Designing an antibody against peptidyl-prolyl cis-trans isomerase C

How does an antibody hold on to a surface that is comfortable in water? This site on peptidyl-prolyl cis-trans isomerase C spans helix and loops, mixing acidic, basic and hydrophobic side chains. Burying any polar group costs it water, which a binder must repay with a suitable partner.

The target sequence is MVPMLLGWHGDDSMAIRRAHASHILLRQKSDAVRILSEIQEAKKPLKVFEKAAKKHSKCPSGQRGGDLGWFHERQMAREFSAACFEQPLKEVDRFVKTEFGYHLIWVHERDE

The starting antibody Fv is VH: EVQLVESGGGLVKPGGSLKLSCTASGFTFSNKRMSWVRQTPEKRLEWVAFIRPDAKDKYYPDTVKGRFTISRDNAENTLYLQMSSLKSEDTAIYYCARNLVTAFAYWGLGTTLTVSS VL: DIQMTQSPSSLSASLGGRVTITCKASQDLDEPLAWYQHKPGKGPRLLIHYIDSLLPGIPSRFSGSGSGRDYSFSISNLEPEDVATYYCLQSYRGFSFGAGTKLELK

Structure prediction before any mutation:
Amino acid sequence: MVPMLLGWHGDDSMAIRRAHASHILLRQKSDAVRILSEIQEAKKPLKVFEKAAKKHSKCPSGQRGGDLGWFHERQMAREFSAACFEQPLKEVDRFVKTEFGYHLIWVHERDE
Amino acid sequence: EVQLVESGGGLVKPGGSLKLSCTASGFTFSNKRMSWVRQTPEKRLEWVAFIRPDAKDKYYPDTVKGRFTISRDNAENTLYLQMSSLKSEDTAIYYCARNLVTAFAYWGLGTTLTVSS
Amino acid sequence: DIQMTQSPSSLSASLGGRVTITCKASQDLDEPLAWYQHKPGKGPRLLIHYIDSLLPGIPSRFSGSGSGRDYSFSISNLEPEDVATYYCLQSYRGFSFGAGTKLELK
């Protein structure tokens, strides 16, 4: 059985990008804005992020401080994946809206 | 309390150079995004530079790109704006600002640059 | 480059009244739209970000709304301290301010 990767053969790279990221999934914009502000105001933003994930995230990963582990760019919603490969490492500068709600994303590492 | 204190403004002739400084206190400067924003004599507000915490990503509008350089010294809690090839249109009050989310949430009182012959 | 067209450039209203200021973007924005109050001798004050989210300590008589390209900012129950110039800011792509609206009391 031969898998087909349509659209891949025109690229300068054959590698699929991967990221290690954490996220907080929220239902309401007001929560996303408030928690994002708290993370950005914090002396230790990652610790505040992880505590907020455990307390507020609507994703099961919240129990792990929001940690999703490593994933490749095609495993997540389009908007989420785009943000993971476009935003700076170890910083949350905006929320990302998907069909699941509002995401605050912390990218630990990228393998591009 | 968050404090941002700008300095280094003055009177400069067209084509000249000047470096502005901003000293930050009351927060952890080294992991915050920072900006310079100016107010023209016509009372327009214009963003002029943005820098991420590690100083690797810097952004400018086309009006100042190539002439202005933002930089930071995280050990000294200081933000800089190096300006060169100054024009009369650069006359403004220059504010140091700390970004929150995407907006500019904390501002200094500003330092005035006048570019005049 | 996203241009923000703010109107009116100035307005005058009575104490206790209501005013509305608008900003129109040259392209659709995706949420990061803010409103500032600026008084002489001080740095601008962020009132609202993400269209309608008030910053801590900002009175509820300030409000924001809008979507796409069209955004509005309102002050109800005008007080003397509301005399200022007001600006919108988009931060979706780069940063662009509206030209400002000078508010005076009658």

Binder residues are marked HC for heavy chain or LC for light chain, numbered sequentially along each; unmarked residues are the target's. All structures and outcomes here are computed predictions about the interface, not measurements. Each mutant is made from, and compared with, the best design so far, the incumbent.

What does HC V101H do in CDR-H3? The valine has no contacts we can trust, since the model cannot place the starting antibody reliably. The mutant scores far above the start and becomes the incumbent. The histidine rests against V33 and L36 and hydrogen bonds to S37 and the V33 backbone, while its own backbone bonds to Q40. A ring that combines packing with hydrogen bonding probably suits this partly polar helix.

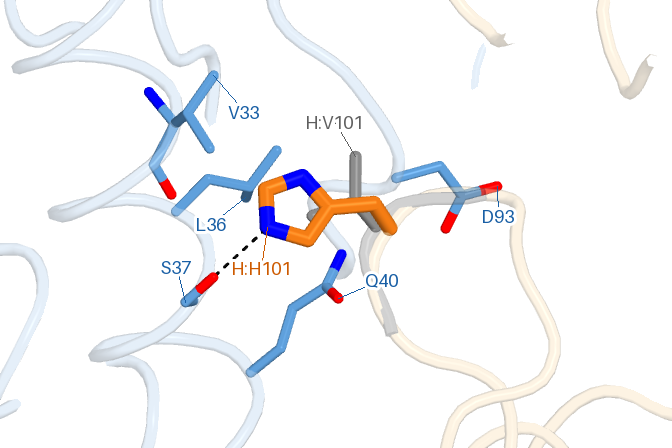
HC V101H, with the old side chain gray, the new one orange, and target residues V33, L36, S37, Q40 and D93 blue. Here and below, any dashes link polar atoms that lie close in one sampled model; the text follows the consensus of the predictions, so the two can differ.

What about LC Y50F? This CDR-L2 tyrosine lies against K29, V33 and F95, with a backbone hydrogen bond to K29. The predicted effect is strongly negative, and no dependable pose remains. Only a hydroxyl is removed, and it had no evident bond of its own, so the contacts do not explain the loss.

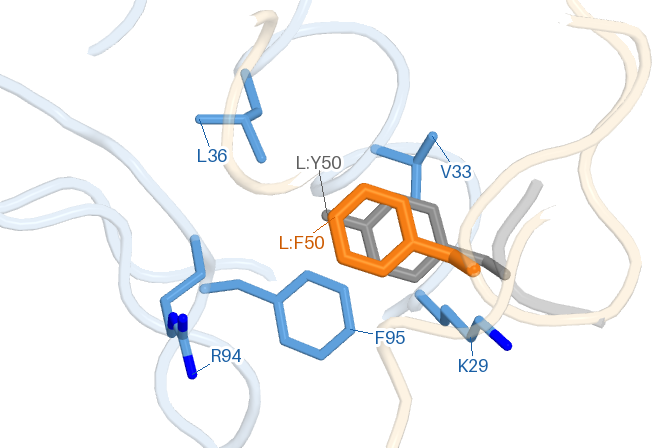
LC Y50F near K29, V33, L36, R94 and F95.

How does HC H101N compare, replacing the histidine that touches V33, L36, S37 and Q40? By the model, it is far less likely to bind, and its placement is uncertain. Asparagine can hydrogen bond, but presumably lacks the ring's shape and packing surface.

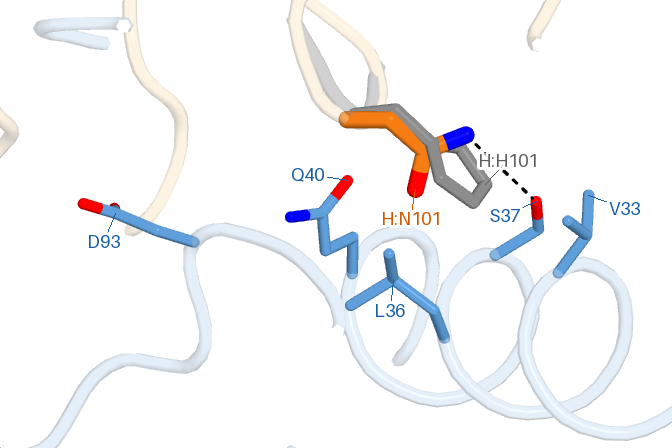
HC H101N near V33, L36, S37 and Q40.

Now consider HC K32Y in CDR-H1, where lysine leans on E41 and bonds to the A42 backbone: what follows? The modelled interface deteriorates sharply. Tyrosine still touches E41 but loses the bond, and HC T28 and HC N31 let go of K43 and P45. The bulky ring may displace the loop, and a new salt bridge from HC R33 to E91 does not compensate.

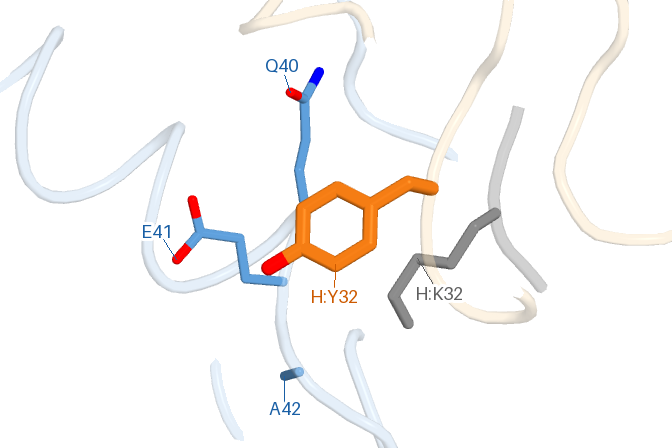
HC K32Y near Q40, E41 and A42.

Next door, HC R33 hydrogen bonds to Q40 and forms a close salt bridge with D93. What does HC R33W bring? It is predicted to impair binding severely, leaving no convincing pose. Tryptophan is rigid and uncharged, probably a poor partner for aspartate.

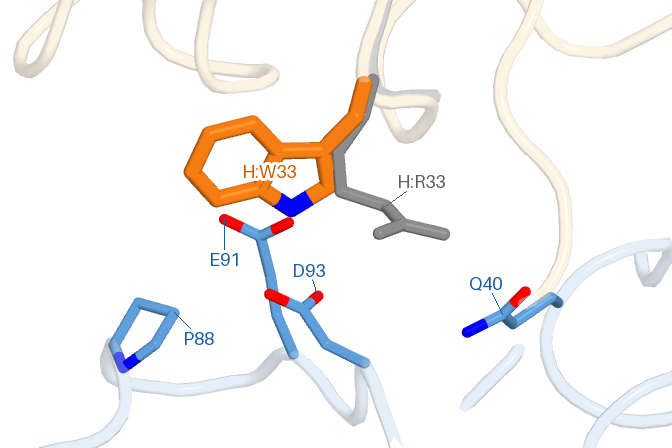
HC R33W overlaid on the incumbent's pose, near Q40, E91 and D93.

What happens with HC L100D and LC S53D together? The leucine sits against E41, and the serine grazes K29. This mutant scores far below the incumbent and cannot be docked with confidence. Aspartate beside E41 could be repelled, but we cannot separate the two substitutions.

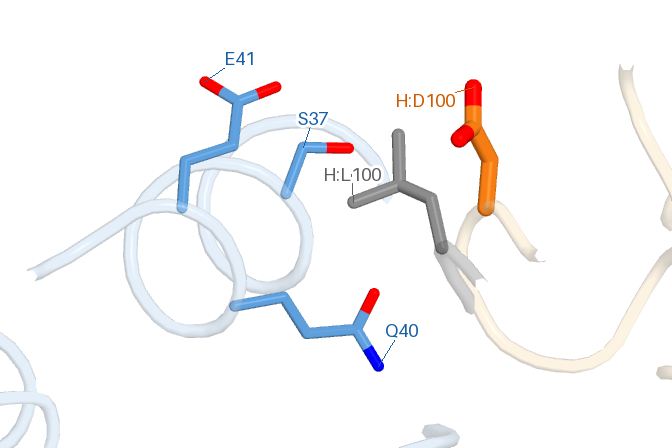
HC L100D near S37, Q40 and E41.

HC R98, in CDR-H3, forms a salt bridge with E41 and bonds to the Q40 backbone. How does HC R98M fare? The predicted effect is heavily negative. Methionine finds no lasting contact, and the CDR-H1 contacts with K43 and P45 disappear, although HC R33 gains E91. Length without charge seems a poor match for E41.

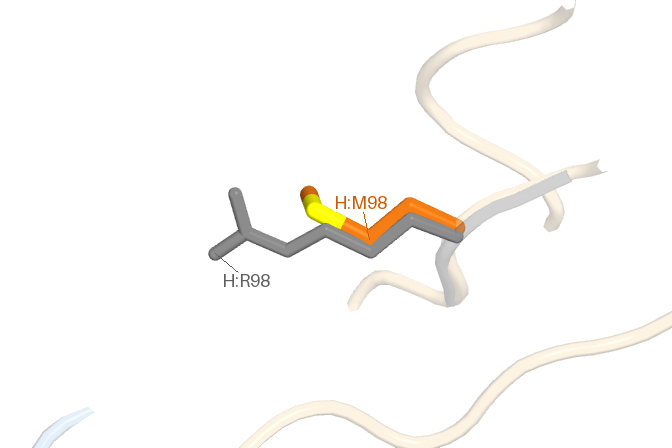
HC R98M, with the earlier binder overlaid on the mutant's pose and no target residue near enough to draw.

What of HC R52Y with LC D52L? The CDR-H2 arginine touches P88 and pairs with E91 and D93, while the CDR-L2 aspartate pairs with K29. The model finds this mutant much less likely to bind and settles on no pose. Removing complementary charges is the likely cause, though either substitution could dominate.

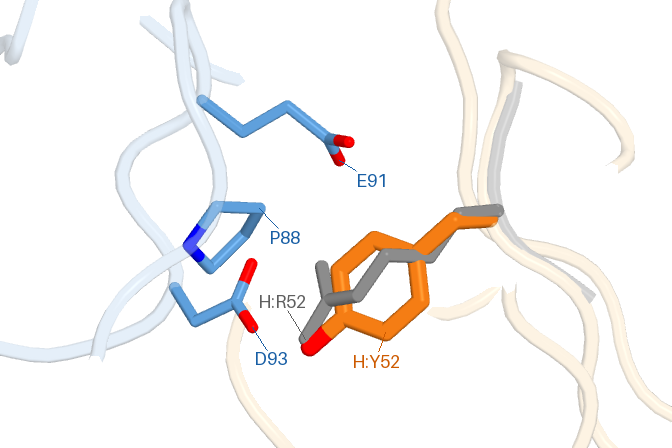
HC R52Y overlaid on the incumbent's pose, near P88, E91 and D93.

Return to HC R33, partner of Q40 and D93: what does HC R33H do? It scores far below the incumbent. Histidine bonds to E91 instead, and CDR-H1 loses contacts with A42, K43 and P45. It is probably too short, and too seldom charged, to do arginine's job.

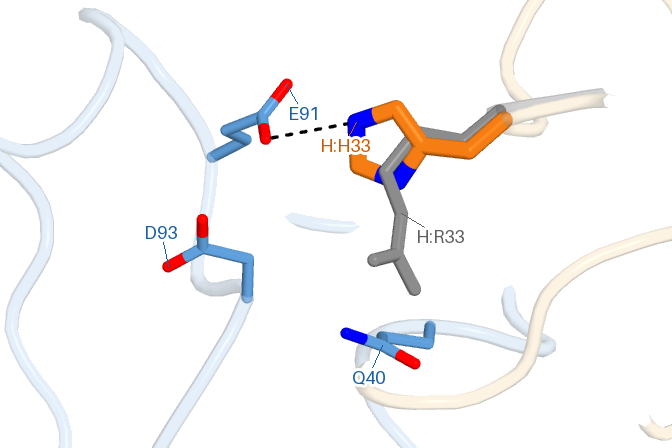
HC R33H near Q40, E91 and D93.

In CDR-L1, LC P32 only brushes R94. What comes of LC P32Y? The modelled interface improves, and this mutant becomes the incumbent. Tyrosine settles against R94, and neighboring LC E31 gains a salt bridge with K97. Aromatic rings are good companions for arginine, and removing proline may also let the loop adjust.

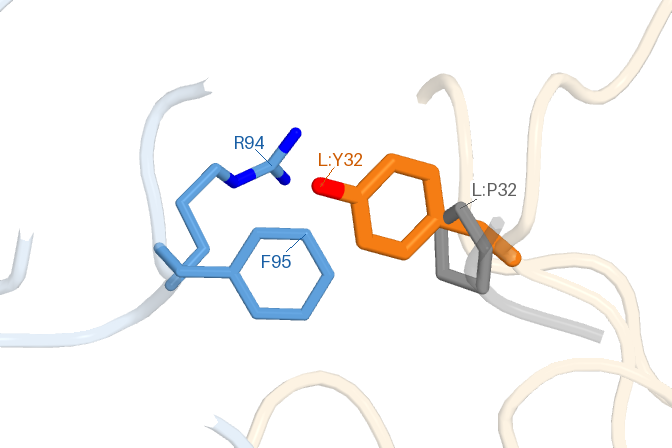
LC P32Y near R94 and F95.

LC S53 has no consistent contact in this incumbent. What should we expect from LC S53H? The predicted effect is strongly negative. Histidine does reach V33, so the contacts leave the loss unexplained; touching more of the target need not help.

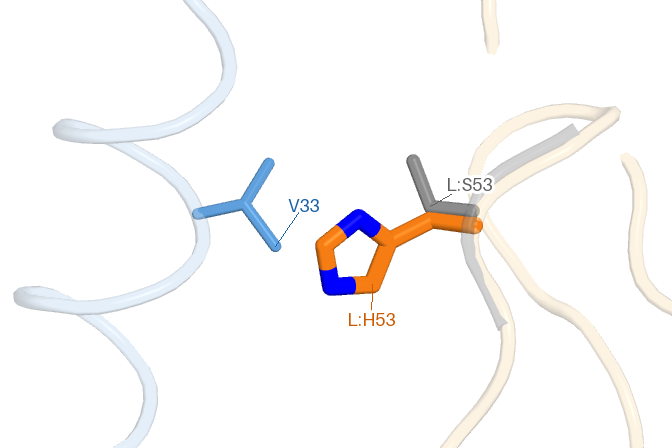
LC S53H near V33.

What does HC R52N do to the position that meets P88, E91 and D93? It is predicted to impair binding greatly. Asparagine only skims P88 and E91, and the position's salt bridges vanish. HC R33 picks up E91 and LC Y32 bonds to the F95 backbone, but these apparently cannot replace a long, positive side chain here.

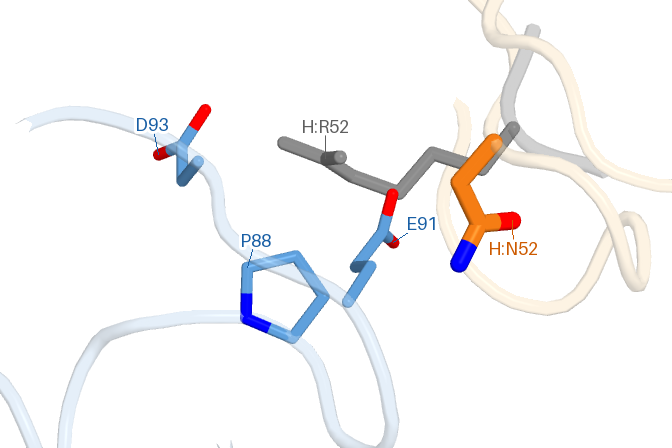
HC R52N near P88, E91 and D93.

And HC R33K, again replacing the arginine that engages Q40 and D93? It scores below the incumbent, though the drop is milder than with tryptophan or histidine. Lysine keeps the packing and salt bridge with D93 but misses Q40. Charge seems to do part of the work, and arginine's branched tip the rest.

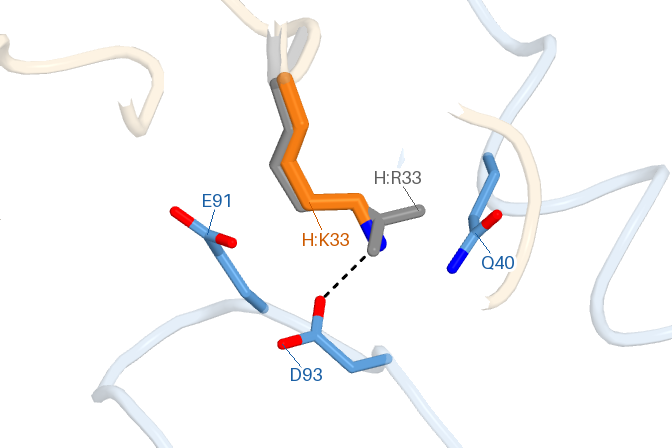
HC R33K near Q40, E91 and D93.

Neither HC K56 in CDR-H2 nor HC N99 in CDR-H3 holds a contact with the target. What do HC K56N and HC N99L do together? The mutant is more likely to bind, by the model, and takes over as incumbent. Neither new residue engages the target, but HC R52 now also lies against E91, and HC L100 against S37. The loops may be better seated, though neither substitution can be credited alone.

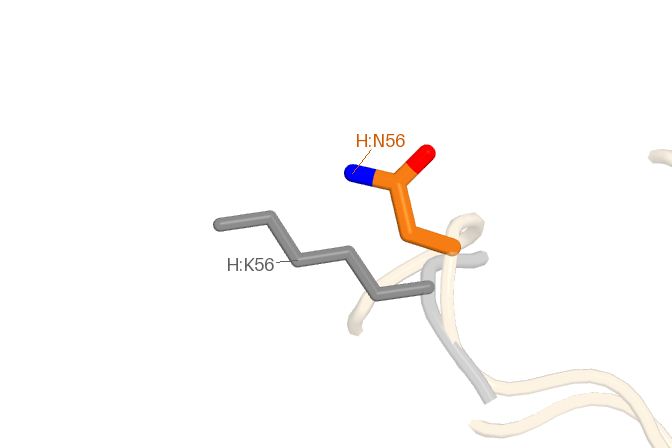
HC K56N, with no target residue near enough to draw.

What does HC H101P mean for the histidine's place along V33, L36, S37 and Q40? The modelled interface deteriorates drastically, and no trustworthy pose survives. Proline constrains the backbone and, like valine and asparagine, lacks the flat polar ring that seems to fit here.

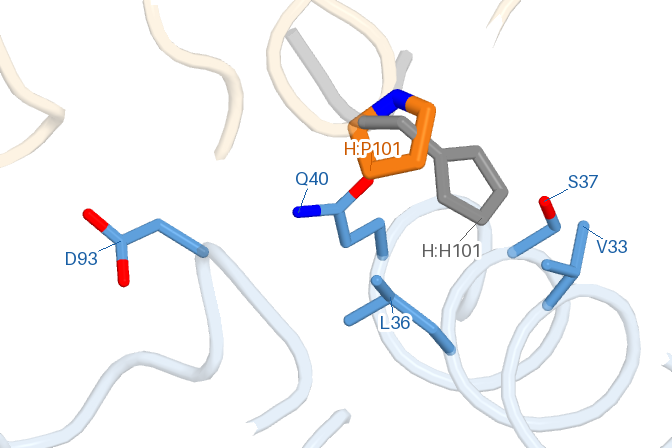
HC H101P near V33, L36, S37 and Q40.

How about HC R98K, where arginine meets E41 and the Q40 backbone? The mutant scores about level with the incumbent, which stays. Lysine keeps the E41 salt bridge but drops the backbone bond, while HC K32 gains contact with Q40. Set beside methionine, this suggests that charge is what counts.

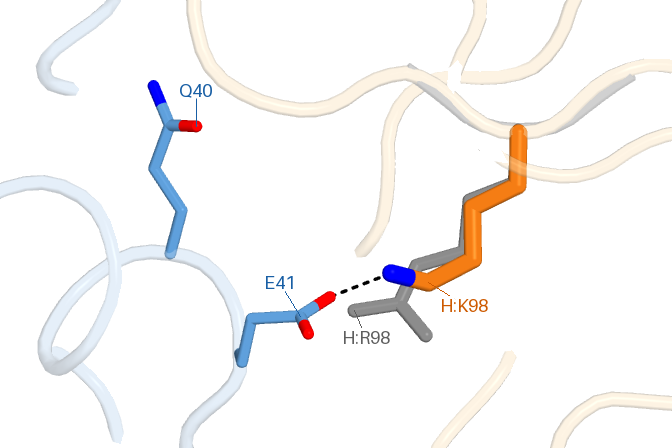
HC R98K near Q40 and E41.

What happens when HC R98E joins HC Y106L? Besides the arginine's ties to Q40 and E41, this replaces a CDR-H3 tyrosine that touches and hydrogen bonds to E41. The predicted effect is negative. Neither new residue keeps a contact, and CDR-H1 loses several, despite new backbone bonds to K29, S37 and A42. Leaving E41 without these partners probably hurts, but the contacts do not explain why the loss is milder than with HC R98M.

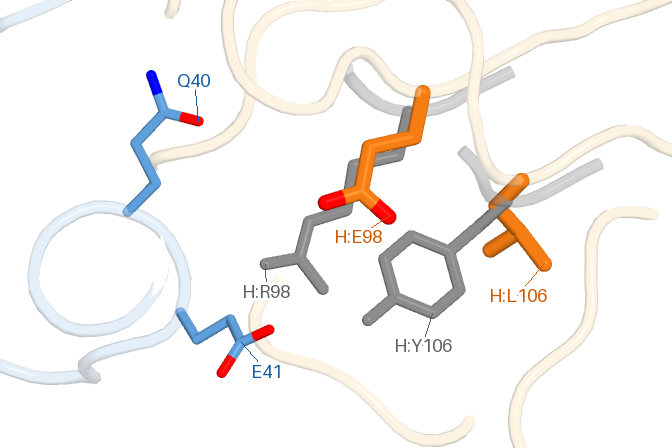
HC R98E and HC Y106L near Q40 and E41.

The best design overall carries HC V101H, HC K56N, HC N99L and LC P32Y. It scores far above the start, with a confidently modelled interface.

Its sequence is VH: EVQLVESGGGLVKPGGSLKLSCTASGFTFSNKRMSWVRQTPEKRLEWVAFIRPDANDKYYPDTVKGRFTISRDNAENTLYLQMSSLKSEDTAIYYCARLLHTAFAYWGLGTTLTVSS VL: DIQMTQSPSSLSASLGGRVTITCKASQDLDEYLAWYQHKPGKGPRLLIHYIDSLLPGIPSRFSGSGSGRDYSFSISNLEPEDVATYYCLQSYRGFSFGAGTKLELK

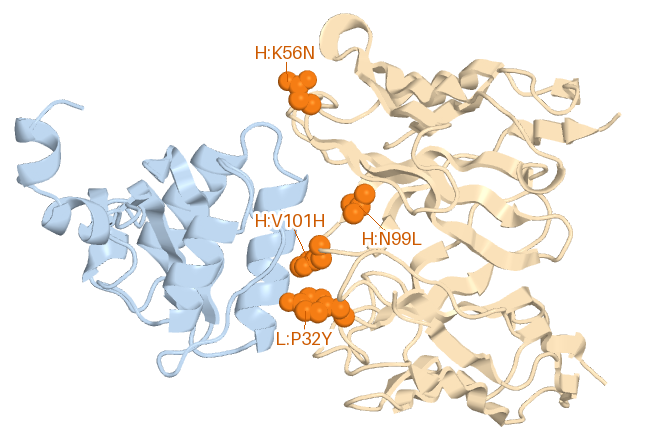
The final complex, with the target pale blue, the binder pale orange, and side chains that differ from the start as orange spheres.

So what does this target want? The predictions favor histidine at HC 101, against the helix from V33 to Q40, and positive side chains facing the acids: arginine at HC 33 for D93 and Q40, arginine at HC 52 for E91 and D93, and arginine or lysine at HC 98 for E41. They favor lysine at HC 32 beside E41 and A42, tyrosine at LC 32 against R94, and tyrosine at LC 50 against K29, V33 and F95. HC N56 and HC L99 are supported only as a pair. In the final model, LC D30 and LC E31 also supply negative charge to the lysine patch of K29 and K97, though neither is tested.

The predictions argue against neutralizing the positive positions, replacing HC H101, removing the LC Y50 hydroxyl or putting histidine at LC 53. They also warn against judging a substitution by one new contact, since several mutants gain one and still score lower.